Q: A glutamate sits on a strand in this site, with helices nearby. Whose is it?

A: It belongs to the target, a NifB-domain protein from Eubacteriales. The binder is a nanobody. The structures and effects here come from computational prediction, with no binding measured.

Q: The target sequence is: MKYNVAVASSDGKLVNRHFGRAEKFYIYEIADKTFSFIEERDTKAICNGGSHEESDFNSTIELLKDCQIVIVSQIGYAAEKYIGERGLVALEIPGFIDEVLEKLSKRVNLIFKGVK

The starting nanobody is: QVQLVESGGGLVQAGDSLRLSCAASGRYVPILTMAWFRQAPGKEREFVAAIDFLFGSTYYADSVRGRFTISKDNAKNTVNLRMNSLKSEDTAIYYCAAAAVYREGGPTREENYYYWGQGTQVTVSS

Modelled complex:
Amino acid sequence: MKYNVAVASSDGKLVNRHFGRAEKFYIYEIADKTFSFIEERDTKAICNGGSHEESDFNSTIELLKDCQIVIVSQIGYAAEKYIGERGLVALEIPGFIDEVLEKLSKRVNLIFKGVK
Amino acid sequence: QVQLVESGGGLVQAGDSLRLSCAASGRYVPILTMAWFRQAPGKEREFVAAIDFLFGSTYYADSVRGRFTISKDNAKNTVNLRMNSLKSEDTAIYYCAAAAVYREGGPTREENYYYWGQGTQVTVSS
């Protein structure tokens, strides 16, 4: 199985951005218990003073439509539910990207076990 | 749309063992953390145990460590709580809870769980 994983990061080294404030996502492929970098994608931040509609997440969902997982430092419950219902699973794991992906690459199949 | 159904509660004597089960069903996003909380009469609901599905880490309240074991059964989409050496202080309604987002470092706070079962009564007579 191959998975595309988006990482919210300001520097390409740390998982350090809130889902709603991320302006860059670093895209990785996980396959065969290993990972590789694909590309960087730019986006506009969703958050405009704290209040937003559920539809405001649609631009990020479209940007990441080929991804199954997004890794962030923080995500609110409303955003997590909205994107999860649309096939994008959020993981709240701050830390070094390579360490997070090393651990995730070995267990990523378990995330989707039993989900349609 | 996630549904959580607890089973296995009942009346037992101090020193007995009991096994609680929680089955998750319905069409839903992946569930990555499941936990047990309990509420004794006149007390606030408190954390008992949690297991994360991504890394298999387990977490226990100090009051149950060494006596209770949380585990998962992937074949049945079930989380179990084996409770050994039960005491009258363990008398409570036990609630299963689930979260769809993996949240490192925070499995003990009830506000981190979206989905809750109806609870199952455990009564330990001395």
């Amino acid at each position: 199985m191959k998975y595309n994983v988006a990482v919210a990061s300001s520097d390409g080294k740390l998982v350090n951005r809130h889902f709603g404030r991320a302006e860059k996502f670093y895209i990785y492929e996980i396959a065969d218990k290993t990972f590789s970098f694909i590309e960087e994608r730019d986006t506009k931040a969703i958050c405009n003073g704290g209040s937003h509609e559920e539809s405001d997440f649609n631009s990020t969902i479209e940007l990441l439509k080929d991804c199954q997982i997004v890794i962030v430092s923080q995500i609110g419950y409303a955003a997590e539910k909205y994107i999860g219902e649309r096939g994008l699973v959020a993981l709240e794991i701050p830390g070094f990207i390579d360490e997070v992906l090393e651990k995730l690459s070995k267990r990523v199949n378990l995330i989707f076990k039993g989900v349609k | 749309q996630v549904q959580l159904v607890e089973s296995g509660g009942g009346l037992v004597q101090a020193g007995d063992s009991l096994r609680l089960s929680c089955a998750a069903s319905g069409r839903y996003v992946p569930i990555l953390t499941m936990a047990w909380f309990r509420q004794a009469p006149g007390k606030e609901r408190e954390f008992v145990a949690a297991i994360d599905f991504l890394f298999g880490s387990t977490y226990y309240a100090d009051s149950v460590r060494g006596r209770f074991t949380i585990s998962k059964d992937n074949a049945k989409n079930t989380v179990n709580l084996r409770m050994n050496s039960l005491k009258s202080e363990d008398t409570a309604i036990y609630y299963c809870a689930a979260a769809a987002v993996y949240r490192e470092g925070g499995p003990t706070r009830e506000e981190n769980y979206y989905y809750w079962g109806q609870g199952t009564q455990v009564t330990v007579s001395s």

A: Numbering is sequential along each chain, not an antibody scheme. That glutamate is Glu92. Every mutation is in the binder, and each step is compared with the parent sequence, the best design so far.

Q: First come p.Leu32Lys in CDR1 and p.Glu104Thr in CDR3. Leu32 packs against target Ile111, while Glu104 grazes target Glu92, Ile93 and Lys103. Improvement or regression?

A: A predicted regression, with no reliable pose. Lysine may suit that hydrophobic contact poorly, though either mutation could be responsible.

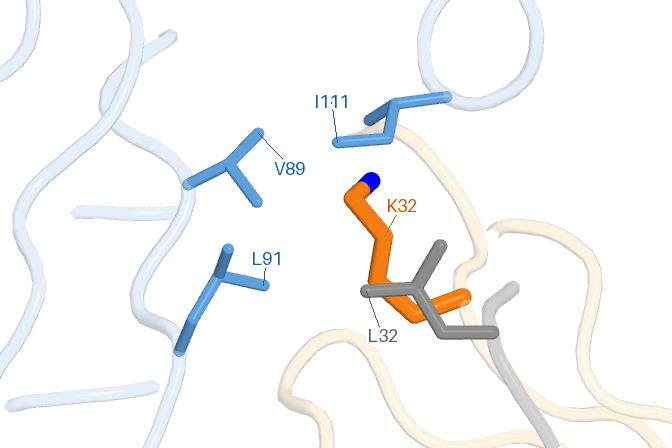
p.Leu32Lys near target Val89, Leu91 and Ile111, with the old side chain gray, the new orange and target residues blue. These views use one predicted model apiece and draw its polar contacts as dashes; the text follows the consensus of the predictions, so the two can differ.

Q: What is the net effect of p.Ala100Arg and p.Tyr102Phe in CDR3? Ala100 brushes target Glu80; Tyr102 pairs backbones with target Glu92 and packs on its Ile93.

A: A predicted gain, and both are kept. Arg100 forms a salt bridge with target Glu80 and rests on its Gly84, while Phe102 preserves the old contacts. The charge pair plausibly helps, but neither mutation is isolated.

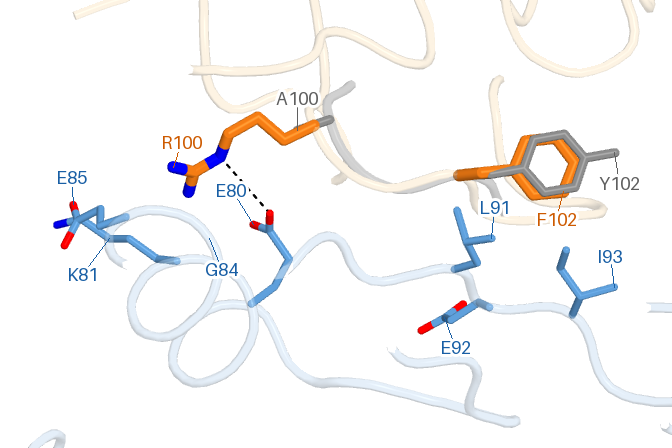
p.Ala100Arg and p.Tyr102Phe with target Glu80, Gly84, Glu92 and Ile93.

Q: Tyr114 in CDR3 lies against target Tyr77 and Lys81. Is p.Tyr114Asn going to bind worse?

A: No, far better in the prediction, and it is kept. Asn114 only skims target Glu80. In CDR2, Leu54 and Phe55 leave target Arg107, and Phe55 reaches target Ile93. Losing the bulky ring may let the nanobody settle differently.

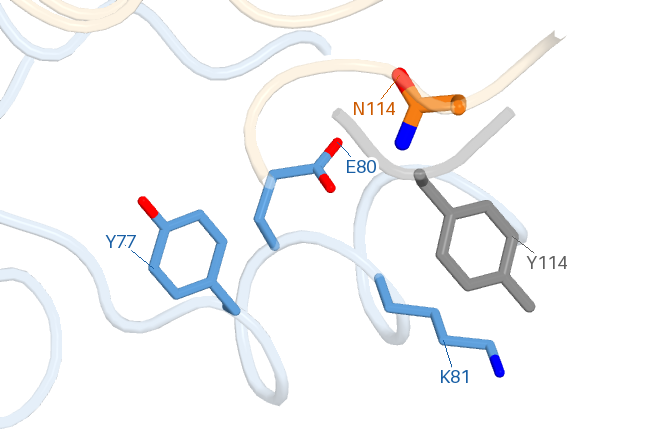
p.Tyr114Asn beside target Tyr77, Glu80 and Lys81.

Q: Do p.Glu104Pro and p.Thr108Ser in CDR3 improve affinity? Glu104 now has a backbone hydrogen bond with target Glu92; Thr108 has no lasting contact.

A: Yes, predicted affinity improves, and both are kept. Pro104 merely grazes target Glu92, and Ser108 stays clear. Phe55 trades target Ile93 and Lys103 for Arg107, and Leu54 leaves target Leu91. Proline might stiffen the loop, but the contacts don't explain the gain.

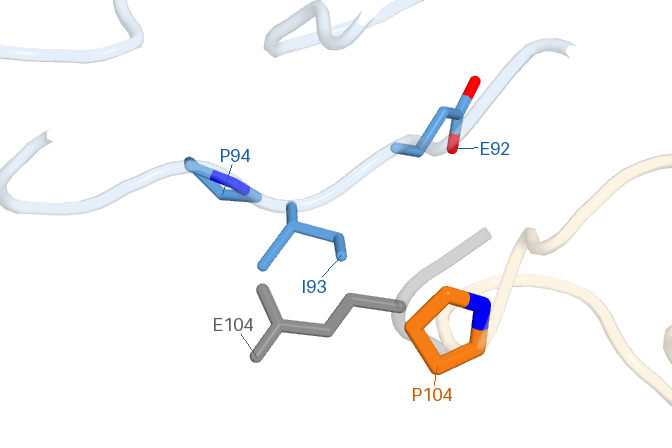
p.Glu104Pro near target Glu92, Ile93 and Pro94.

Q: Arg100 has its salt bridge, its Gly84 contact and a hydrogen bond to the backbone of target Lys81. Asn114 now hydrogen-bonds to target Glu80. What happens with p.Arg100Gly and p.Asn114Thr?

A: Predicted binding deteriorates sharply, and no convincing pose emerges. Changing both partners of target Glu80 may loosen the hold on that helix.

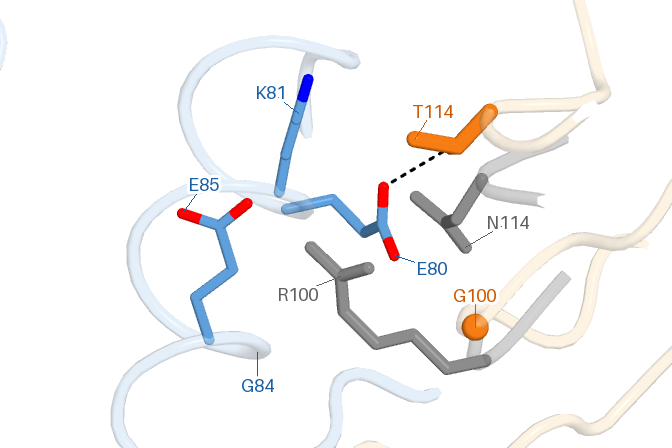
p.Arg100Gly and p.Asn114Thr near target Glu80, Lys81 and Gly84.

Q: Any benefit from p.Arg100Tyr alone, replacing the same helix contacts?

A: None. It is a large predicted liability, with an uncertain pose. Tyrosine loses the charge, and its rigid ring may fit badly against the helix.

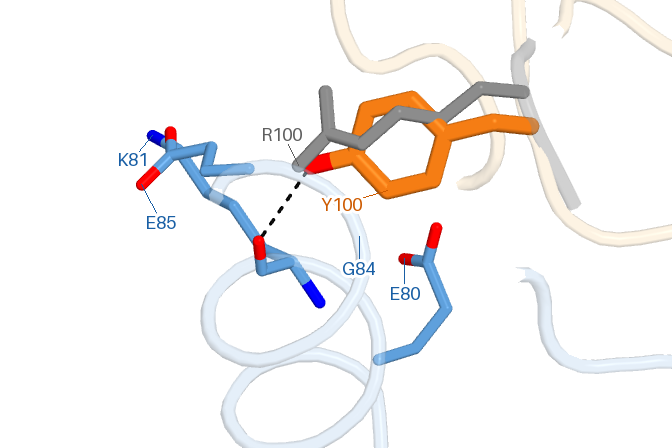
p.Arg100Tyr by target Glu80, Lys81, Gly84 and Glu85.

Q: Are p.Arg100Ile and p.Phe102Tyr an improvement or a regression? Arg100 holds the helix, while Phe102 pairs backbones with target Ala90 and Glu92 and packs on its Leu91 and Ile93.

A: Neither; predicted binding is on par, so the parent sequence stays. Ile100 lightly touches target Glu80, Gly84 and Ala90, and Tyr102 retains the strand contacts. Binder Arg103 picks up a salt bridge to target Glu80, perhaps compensating, while Leu32 gains target Leu91 and Phe55 target Lys103.

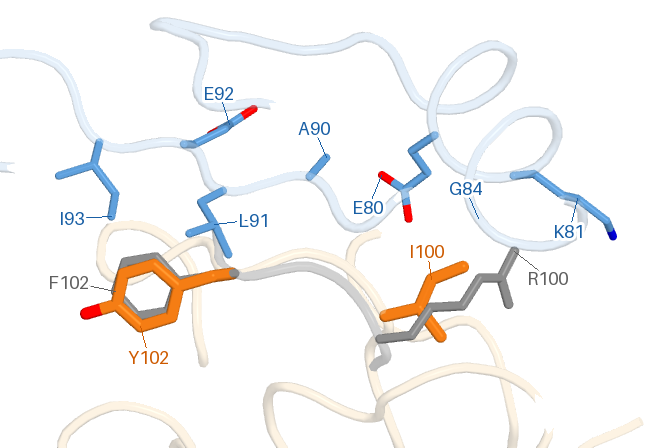
p.Arg100Ile and p.Phe102Tyr with target Glu80, Gly84 and Ala90 through Ile93.

Q: Arg103 in CDR3 forms a salt bridge with target Glu92, packs against it and Tyr77, and hydrogen-bonds to the target's Ile75 backbone. What is the net effect of p.Arg103Tyr?

A: A large predicted loss, without a dependable pose. A neutral ring probably cannot replace arginine's combination of reach, charge and hydrogen-bond donors.

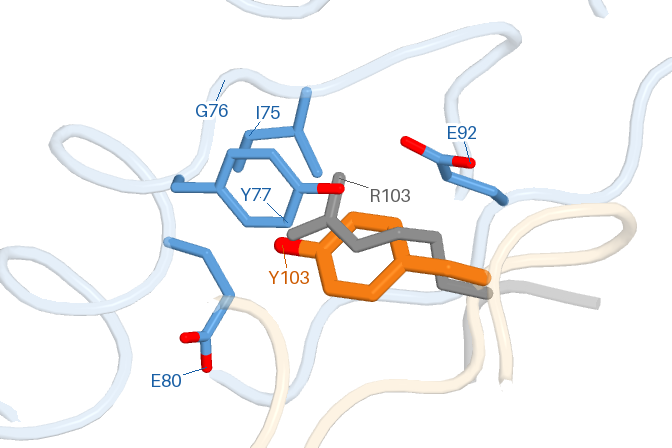
p.Arg103Tyr laid onto the parent sequence's pose, near target Ile75, Tyr77 and Glu92.

Q: Will p.Arg100Gly with p.Glu111Asp bind worse? Arg100 bridges to target Glu80, and Glu111 in CDR3 leans on target Tyr77.

A: Yes, far worse by prediction. Gly100 scarcely reaches target Glu80, Val89 and Ala90, and Asp111 just brushes target Tyr77. Both residues are shorter, so lost contact at either could explain it.

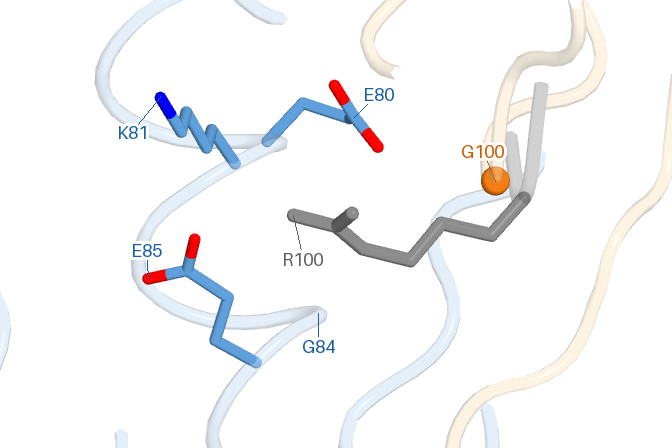
p.Arg100Gly near target Glu80, Lys81 and Gly84.

Q: Tyr28 in CDR1 rests on target Val115, and Val101 in CDR3 on target Glu80 and Ala90. Do p.Tyr28Thr and p.Val101Met improve affinity?

A: No, predicted affinity drops steeply. Thr28 only grazes target Val115 and Lys116. Met101 adds contact with target Glu92, and binder Asn112 hydrogen-bonds to target Tyr77. Lost packing at 28 or crowding at 101 might outweigh these additions.

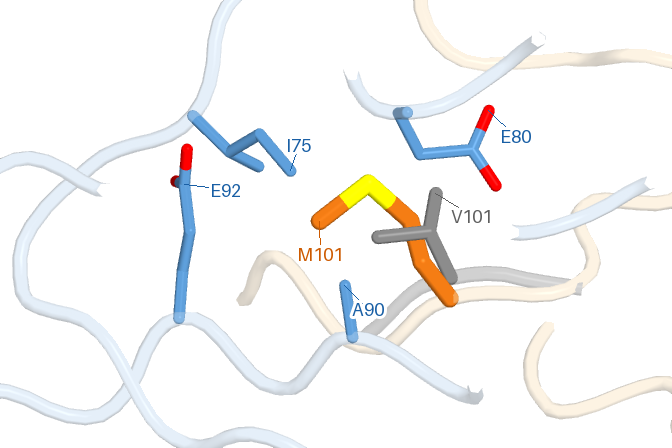
p.Val101Met among target Ile75, Glu80, Ala90 and Glu92.

Q: What happens with p.Phe102Tyr and p.Glu111Met? Phe102 lies along the target strand, and Glu111 against target Tyr77.

A: Predicted binding improves, and both are kept. Tyr102 and Met111 touch the same partners as before. Methionine may suit an aromatic neighbor better than glutamate does, though the restored tyrosine could also contribute.

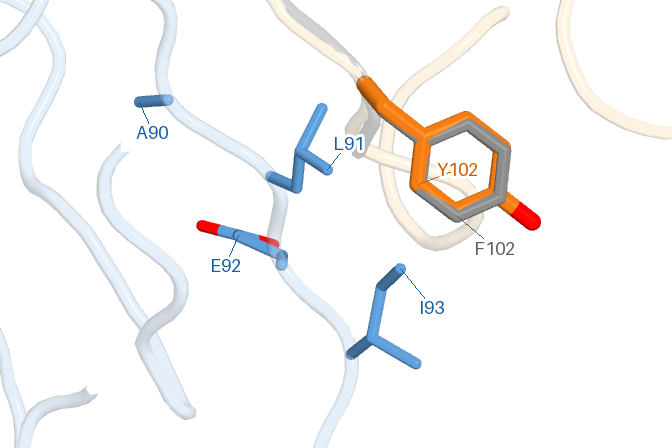
p.Phe102Tyr along target Ala90, Leu91, Glu92 and Ile93.

Q: Tyr28 now packs on target Gly114 and Val115. Any benefit from p.Tyr28Met?

A: No benefit or harm is predicted, and the parent sequence stays. Met28 makes only light contact with target Val115, suggesting the ring is dispensable.

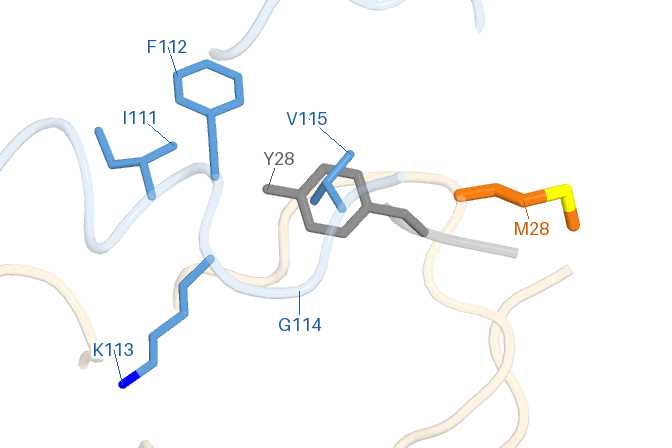
p.Tyr28Met near target Gly114 and Val115.

Q: Val101 sits against target Glu80 and Ala90, and Arg103 engages target Ile75, Tyr77 and Glu92. Are p.Val101Phe and p.Arg103Gly an improvement or a regression?

A: A severe predicted regression, with no trustworthy pose. Glycine removes the salt-bridging side chain, and phenylalanine may overfill valine's space; their effects can't be separated.

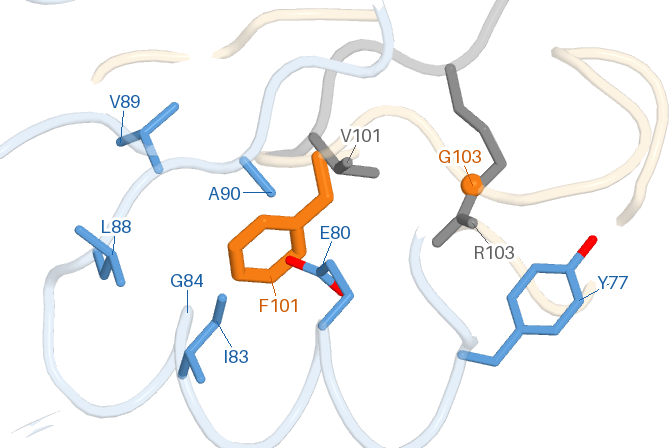
p.Val101Phe and p.Arg103Gly laid onto the parent sequence's pose, near target Tyr77, Glu80 and Ala90.

Q: Asn112 in CDR3 just brushes target Tyr77. What is the net effect of p.Asn112Ile?

A: A large predicted loss. Yet Ile112 packs on target Tyr77, and binder Arg109 gains a hydrogen bond to it, so contacts offer no explanation. Asparagine may support a loop shape that branched isoleucine disfavors.

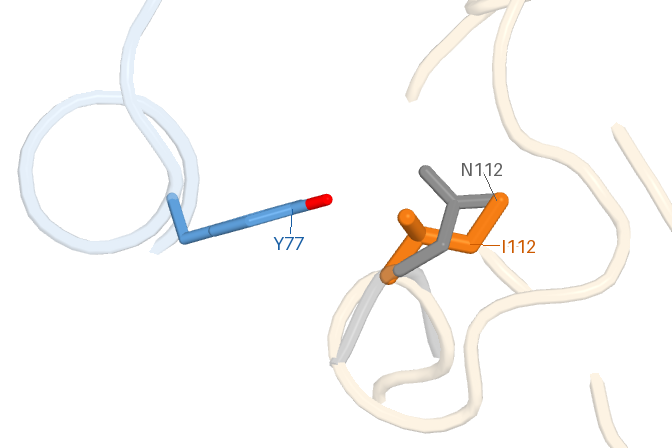
p.Asn112Ile beside target Tyr77.

Q: Leu54 nestles among target Leu91, Leu104, Arg107 and Ile111, while Arg100 bridges to target Glu80. Will p.Leu54Tyr with p.Arg100His bind worse?

A: Yes, far worse in the prediction. Tyr54 adds target Ile93 and a backbone hydrogen bond with target Arg107, which Phe55 leaves. Pro104 packs on target Glu92. His100 retains only target Gly84, so losing the polar bonds may be the cost, or Tyr54 may be too bulky.

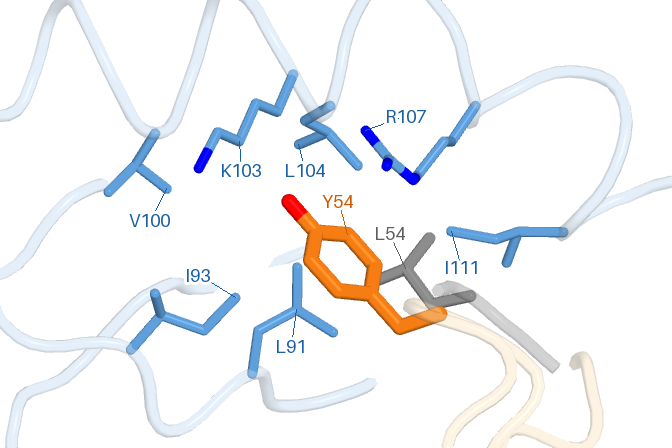
p.Leu54Tyr among target Leu91, Ile93, Leu104, Arg107 and Ile111.

Q: Which design is best overall?

A: The one carrying p.Ala100Arg, p.Glu104Pro, p.Thr108Ser, p.Glu111Met and p.Tyr114Asn, with Tyr102 restored. It is predicted to bind far better than the start, with a confidently modelled interface.

Its sequence is: QVQLVESGGGLVQAGDSLRLSCAASGRYVPILTMAWFRQAPGKEREFVAAIDFLFGSTYYADSVRGRFTISKDNAKNTVNLRMNSLKSEDTAIYYCAAARVYRPGGPSREMNYNYWGQGTQVTVSS

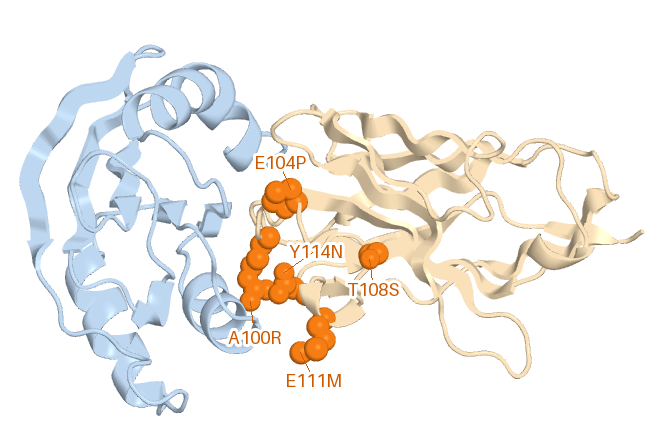
The final complex, with target pale blue, binder pale orange and side chains differing from the start as orange spheres.

Q: What does this target want from a binder?

A: The predictions favor a CDR3 that pairs with the target's Ala90 to Ile93 strand, with tyrosine or phenylalanine at binder position 102 and compact Val101 beside it. They favor arginines facing the target's glutamates: Arg103 for Glu92 and Arg100 for Glu80, although isoleucine at 100 holds level alongside Tyr102. Asn114 is preferred to tyrosine and also bonds to target Glu80.

Binder Pro30, Leu32 and Leu54 cover the hydrophobic patch around target Ile111, with Phe55 on target Arg107 and Met111 on target Tyr77.

The predictions disfavor tyrosine at binder positions 100 and 103 and isoleucine at 112. Lysine at 32, tyrosine at 54, glycine or histidine at 100, larger residues at 101 and glycine at 103 are also suspect, though seen only in paired mutations.